The binder covers a mixed surface on an N-acetyltransferase from Verrucomicrobiaceae. Part of it is helical, with tryptophans alongside acidic and polar side chains, and part is built from strands bearing aromatic, aliphatic and basic groups. The binder, a 66-residue minibinder, meets this surface with its strands, loops, helix and C-terminal tail.

Target sequence: MMPPPSAAWKSSTSSTRWTSSPRHRKRILPEPPSAMARFRLEKAAASDKTALFAIHELLFKDQITKVWGWDGGWQRANFDEEWERVETLVIRDETGLAGYLQKERHPDHIYVLNLALLPGSQGNGIGGEVMGLLKEEARTLGKCLRLSVFHINERALAFYLRHGFHIRESTATGLKLVWPGP

Starting binder: MSDIRVIDMTIKDEDGEEIEVTVTFRWDDDDWRYRVIDARDEDGEELSEALKQAIDEKHGEQMTIR

In silico complex, binder last:
């Protein structure tokens, strides 16, 4: 699973901060080409694990609590299993750790388990650039992208819809989204 | 990537006692969630169907949604 989250992006203070950050839309400048070339995706190292779990807690604990209640032991166990099983990439920008991406390749799709950005690294184009890389990977492999997002994660839903995802199904807890790929 | 996940967790049994269990989940591609296919306590005994269903309902979708 995983959707990132723009849940992630609005998880705790969404109403307070979003695309209107001061480093945001500069009407004077032409569209920046690949605007966020100042970030890196790197395979997560063992030394990153603790920090990434802290990001998971920061971004998703409130939403998980609202839907199921937060079970810290289970959350740790699930995260540890995901750590061993899925591709985990760290997102770094000029300030350091900005977030992380977890994804799984399946025969006909890539499941985007988590695209999580710290609040201070939201609203500056990093999410869109990472999504562009995911789409290119999917296109190269002839696959679509799939993810699931909480209903209450309005910022994430808006982000995925803007990036061409379609709602495949609505469930009691959330939405299944597909980017159809090639 | 594996269709199977194995997770150790603590749950409350039907009497309210905390027990340690090992749960095996399988990916359900129709519903984009994991389903419990086996669950055993520390003694290797299979959990009741009621407990397996409860684990399934609480955790299966939680593993795939953000």

Every structure and outcome here is a computational prediction, not a laboratory measurement. Each mutant makes one substitution in the incumbent, the best design so far, and is judged against it.

## Mutant 1: Q62L

Carrying Q62L, the binder is predicted to attach to the target less firmly. Q62, in the binder's helix, lies against target W68 and W74 and hydrogen bonds to target Q75. Leucine keeps both tryptophan contacts and reaches target I64, but cannot bond to Q75. Nearby, binder H59 and E61 also lose hydrogen bonds, although E61 gains another. A polar tip seems useful even among these aromatic neighbours, and Q62 stays.

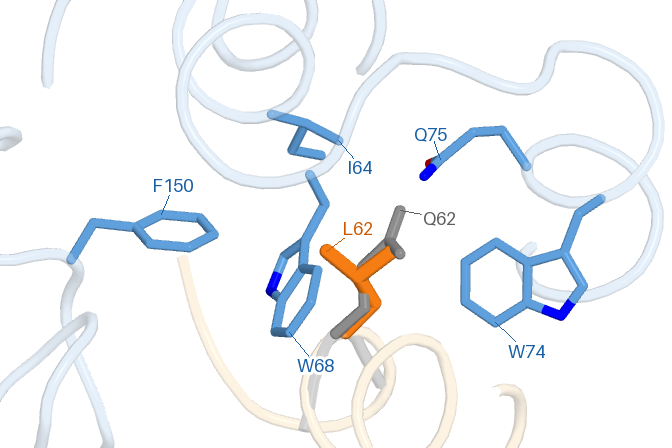
Q62L, with the old side chain in gray, the new one in orange, and target I64, W68, W74, Q75 and F150 in blue. Dashes in these pictures mark polar contacts in a single prediction; a bond that most other predictions lack is treated as absent in the text.

## Mutant 2: T64Q

With T64Q, binding is expected to fall sharply relative to the incumbent. At the end of the binder's helix, either residue rests against target Y111 and bonds to it through the backbone. The losses lie elsewhere, including the salt bridge from binder R5 to target E82. Perhaps the longer glutamine needs room that it can find only by shifting the binder.

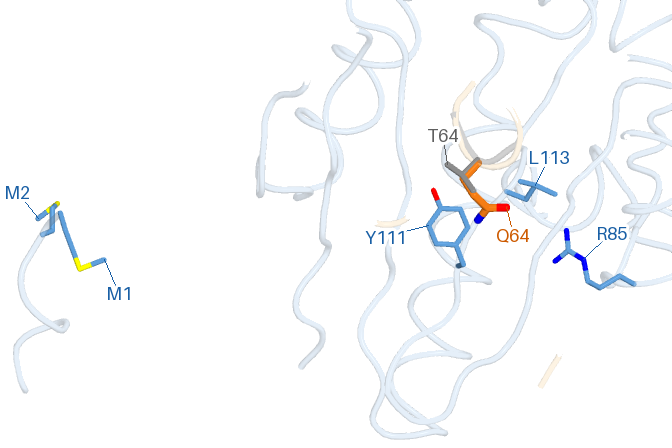
T64Q beside target R85, Y111 and L113.

## Mutant 3: E61L

Incorporating E61L greatly reduces predicted affinity. E61, in the binder's helix, leans on target W68 and T173 and hydrogen bonds to target T171 and T173. Leucine retains only the W68 contact. Threonine hydroxyls are good partners for a carboxylate, so the likely cost is the loss of that polar link. The starting design remains the incumbent.

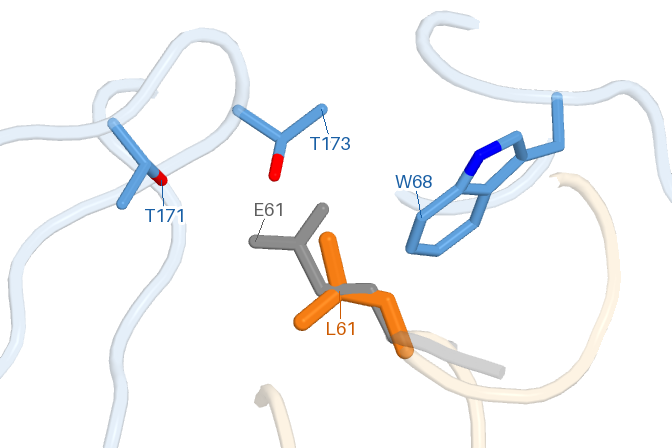
E61L with target W68, T171 and T173.

## Mutant 4: H59Y

Carrying H59Y, the binder is expected to hold the target more firmly. Histidine at this helix position both touches and hydrogen bonds to target W74. Tyrosine still lies against W74, but bonds to target D71 instead. It plausibly gains by combining an aromatic face for the tryptophan with a hydroxyl that reaches the aspartate. H59Y is carried forward in the new incumbent.

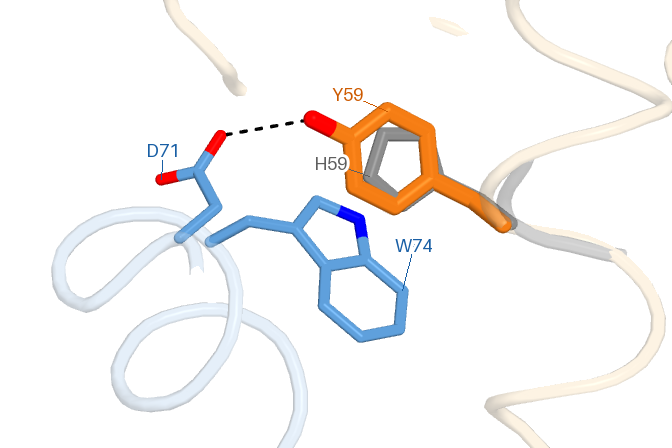
H59Y beside target D71 and W74.

## Mutant 5: W32H

Once W32H is introduced, predicted binding drops far below the incumbent's. W32, on the binder's third strand, nestles among target R146, L147, R168, K176, L177 and V178. Histidine hydrogen bonds to target E169 and K176 and touches T171, but gives up that broad packing. Arginine and lysine have long hydrocarbon stems, so this basic patch probably rewards a large ring more than new polar bonds.

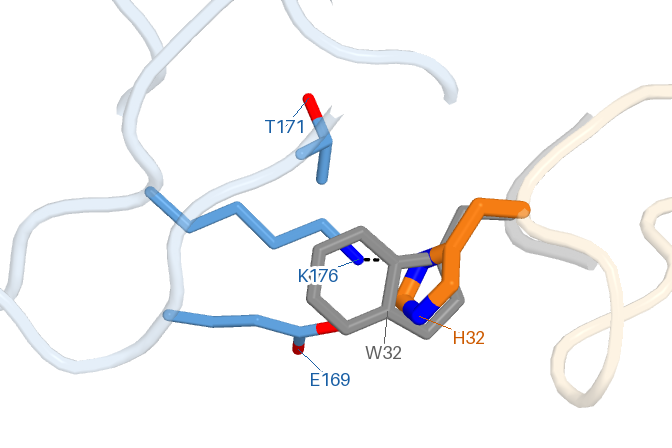
W32H, with the old binder laid onto the new pose, near target E169, T171 and K176.

## Mutant 6: T64A

Incorporating T64A boosts predicted affinity. Alanine preserves both the backbone hydrogen bond and the packing with target Y111, while binder W27 regains a contact with target H106 that disappeared with H59Y. Read alongside T64Q, this suggests that a small side chain lets the binder settle against the target's strands. The incumbent now carries H59Y/T64A.

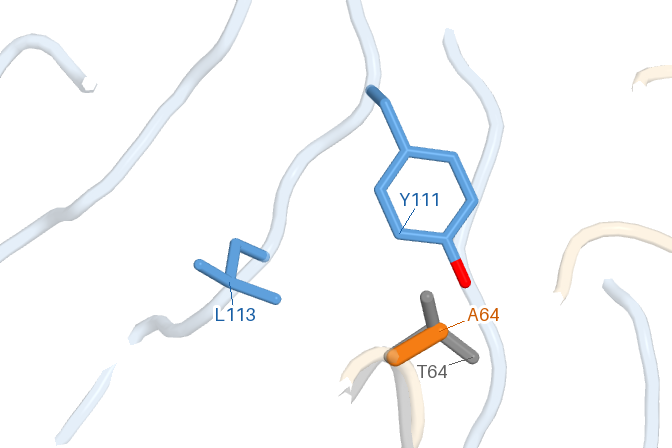
T64A next to target Y111 and L113.

## Mutant 7: R5Y

With R5Y, the binder is modelled as attaching less firmly. R5, on the binder's first strand, forms salt bridges with target E81 and E82 and hydrogen bonds to the side chain and backbone of target N78. Tyrosine keeps a bond to N78 and contact with E81, but loses the salt bridges and the backbone bond. Relief from the nearby positive charge of target R85 apparently does not compensate.

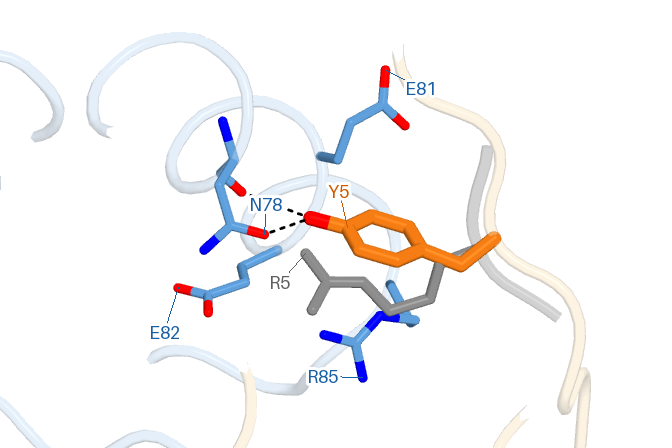
R5Y among target N78, E81, E82 and R85.

## Mutant 8: Y59L

For Y59L, binding is expected to decrease steeply from the incumbent's level. Leucine still touches target W74, but has no aromatic ring and cannot hydrogen bond to target D71. Binder R66 also loses its backbone bond to target N153. Hydrophobic contact alone appears insufficient at position 59.

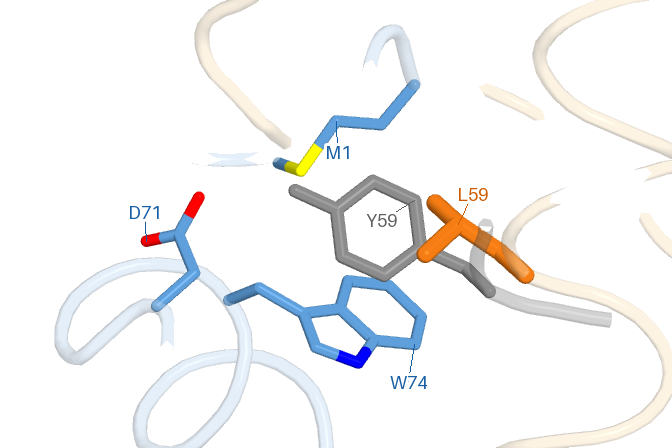
Y59L with target M1, D71 and W74.

## Mutant 9: I65F

Incorporating I65F cuts computed affinity substantially. I65, in the binder's tail, fits among target W68, S148, V149, F150 and T173. Phenylalanine trades W68 for target G174, while binder E61 and A64 lose their packing against target T173 and Y111, respectively. Both side chains are hydrophobic, so shape is the likelier problem: the larger, flat ring may displace its neighbours.

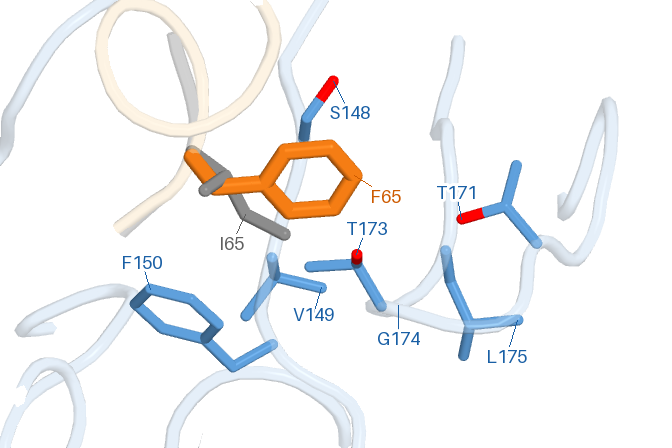
I65F among target S148, V149, F150, T173 and G174.

## Mutant 10: R66W

Carrying R66W, the binder is predicted to attach far less firmly. Its C-terminal arginine lies along target F60, L113 and N114, pairs with target E82, and bonds backbone to backbone with target S148. Tryptophan keeps F60 and the backbone bond to target N153, and finds target P3, P4, H56 and I64, but loses the other links. The new packing seems a poor exchange for a salt bridge and backbone pairing that hold the tail in place.

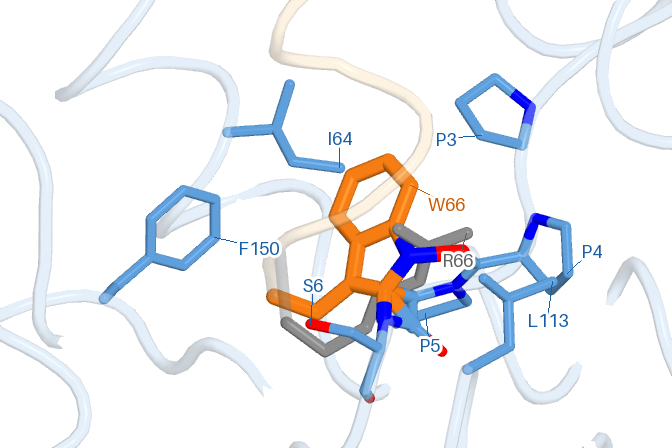
R66W with target P3, P4, I64, L113 and F150.

## Mutant 11: I7H

With I7H, binding is expected to stay about level with the incumbent. I7, on the binder's first strand, touches target A77, N78 and E81. Histidine keeps N78 and exchanges the others for packing and a hydrogen bond with target W74, while binder R5 loses its bond to the N78 backbone. Gains and losses may roughly cancel, and the incumbent keeps I7.

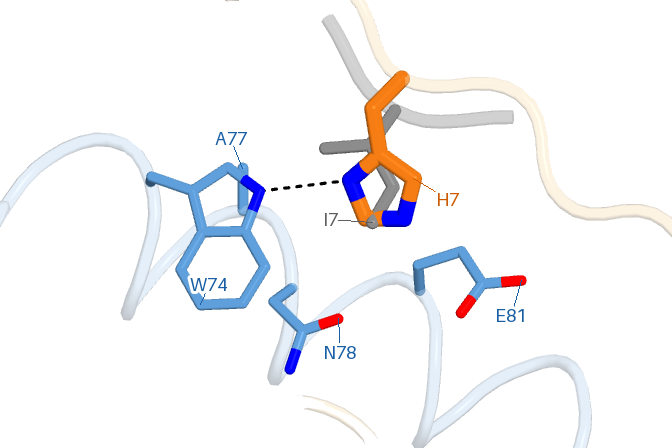
I7H near target W74, A77, N78 and E81.

## Mutant 12: Y59R

Incorporating Y59R reduces predicted affinity. Arginine maintains contact with target W74 and replaces tyrosine's hydrogen bond to target D71 with a salt bridge. Engaging both partners may explain why it costs less than leucine. It still trails tyrosine, possibly because a rigid ring pays a smaller price for being held in position than a flexible chain does.

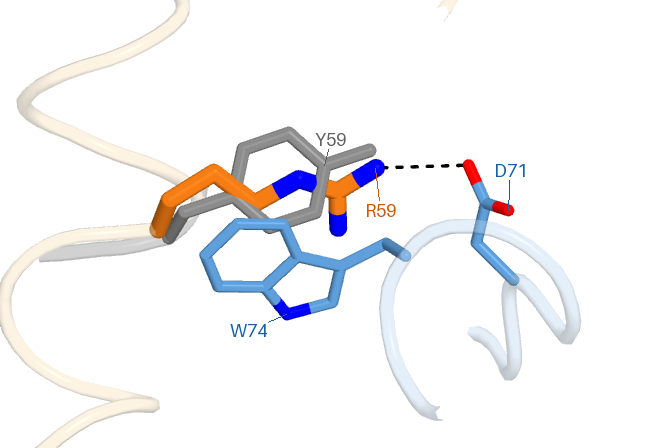
Y59R beside target D71 and W74.

## Mutant 13: M63I

Bearing M63I, the binder is expected to grip the target much less firmly. Both side chains touch target W74 from the binder's helix. Elsewhere, binder R66 loses contact with target L113, and binder Y34 gains a hydrogen bond to target E104. These small changes do not explain so large a drop, though isoleucine's branch near the backbone may fit poorly where slender methionine sits.

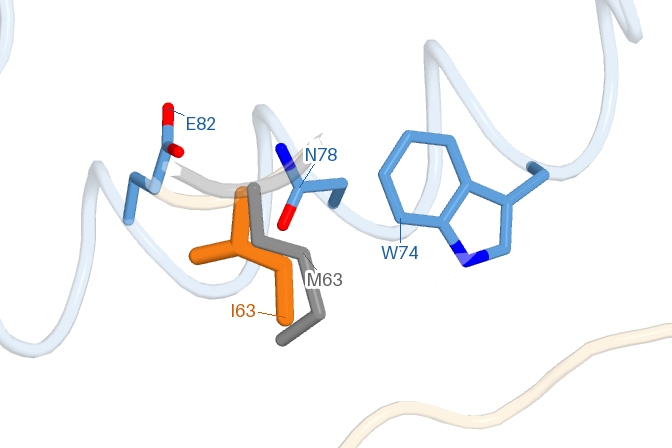
M63I with target W74, N78 and E82.

## Mutant 14: Y59I

Once Y59I is made, predicted binding falls far short of the incumbent's. Like leucine, isoleucine keeps contact with target W74 but offers target D71 no partner, and binder Q62 no longer rests against W74. The agreement between these aliphatic substitutions strengthens the inference that position 59 needs a polar group as well as a packing surface.

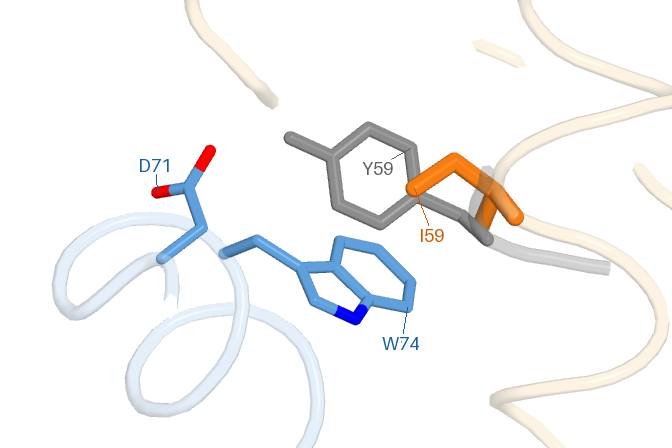
Y59I next to target D71 and W74.

## Mutant 15: A64I

Incorporating A64I greatly lowers modelled affinity. The backbone bond and packing with target Y111 persist, but binder W27 loses contact with target H106 and Y111, and binder I7 with target N78. As with glutamine, added bulk here seems to unsettle other parts of the interface, even though the residue's own contacts look unchanged.

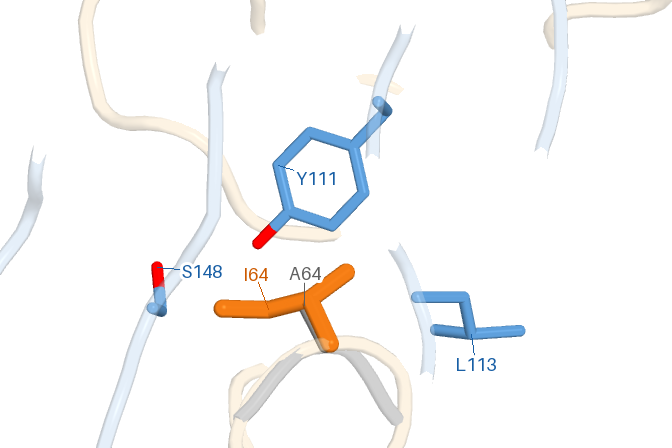
A64I beside target Y111, L113 and S148.

## Mutant 16: E61D

Carrying E61D, the binder is predicted to attach less firmly. Aspartate keeps the charge and the contact with target W68, but loses both the packing and the hydrogen bond with target T173. Being one methylene shorter, it probably cannot reach. Leucine loses T173 too, which suggests that this position needs length and polarity together.

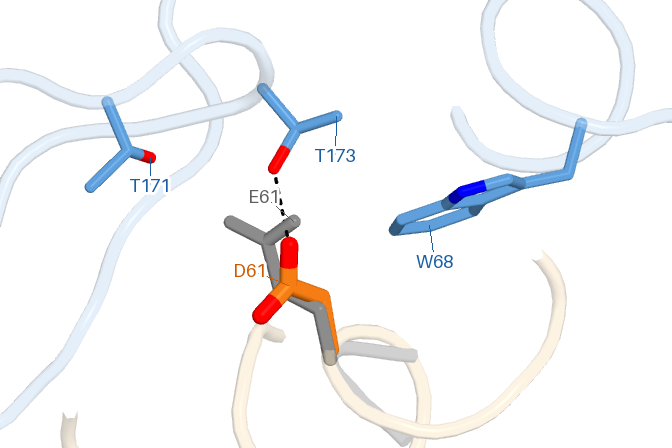
E61D near target W68, T171 and T173.

## Mutant 17: D29Q

With D29Q, expected binding remains roughly level with the incumbent. D29, in a binder loop, forms a salt bridge with target R146 but also sits near the negative charge of target D108. Neutral glutamine gives up the bridge and hydrogen bonds to D108. The lost attraction plausibly offsets the new bond and relieved repulsion, and D29 stays.

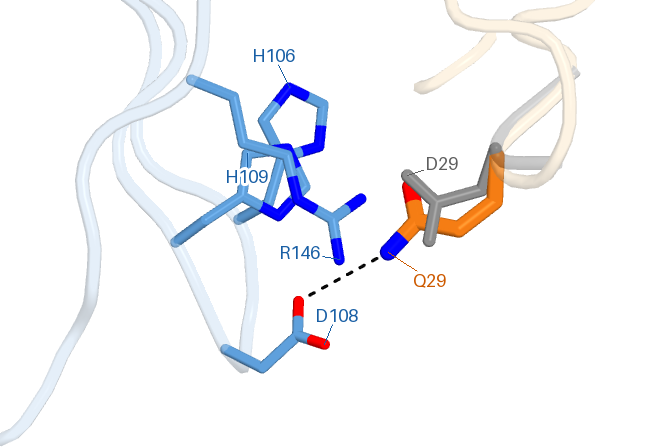
D29Q among target H106, D108, H109 and R146.

## The resulting design

The best design overall is H59Y/T64A, which is predicted to bind far better than the starting design and has a confidently modelled interface.

Final binder: MSDIRVIDMTIKDEDGEEIEVTVTFRWDDDDWRYRVIDARDEDGEELSEALKQAIDEKYGEQMAIR

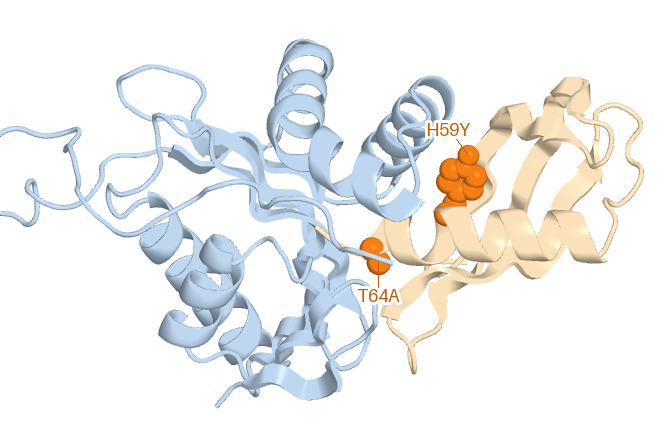
The whole final complex, with the target in pale blue, the binder in pale orange, and the side chains of binder Y59 and A64 as orange spheres.

The predictions favor a binder whose helix and tail cover target W68 and W74 while satisfying the polar residues around them. Binder position 59 does best with tyrosine, which touches W74 and reaches target D71. Position 61 prefers glutamate, long enough to bond to target T173, and position 62 prefers glutamine, which bonds to target Q75. Shape appears to govern the binder's next stretch, with unbranched methionine at 63, small alanine at 64 and isoleucine at 65.

Beyond that stretch, the predictions favor arginines at binder positions 5 and 66, facing the acidic patch of target E81 and E82, and tryptophan at 32, spread across the target's strands. Binder positions 7 and 29 each tolerate the one alternative tried. The changes to avoid are aliphatic replacements at 59, 61 or 62, a shorter acid at 61, branching at 63, extra bulk at 64 or 65, a small polar ring at 32, and aromatic replacements for either arginine.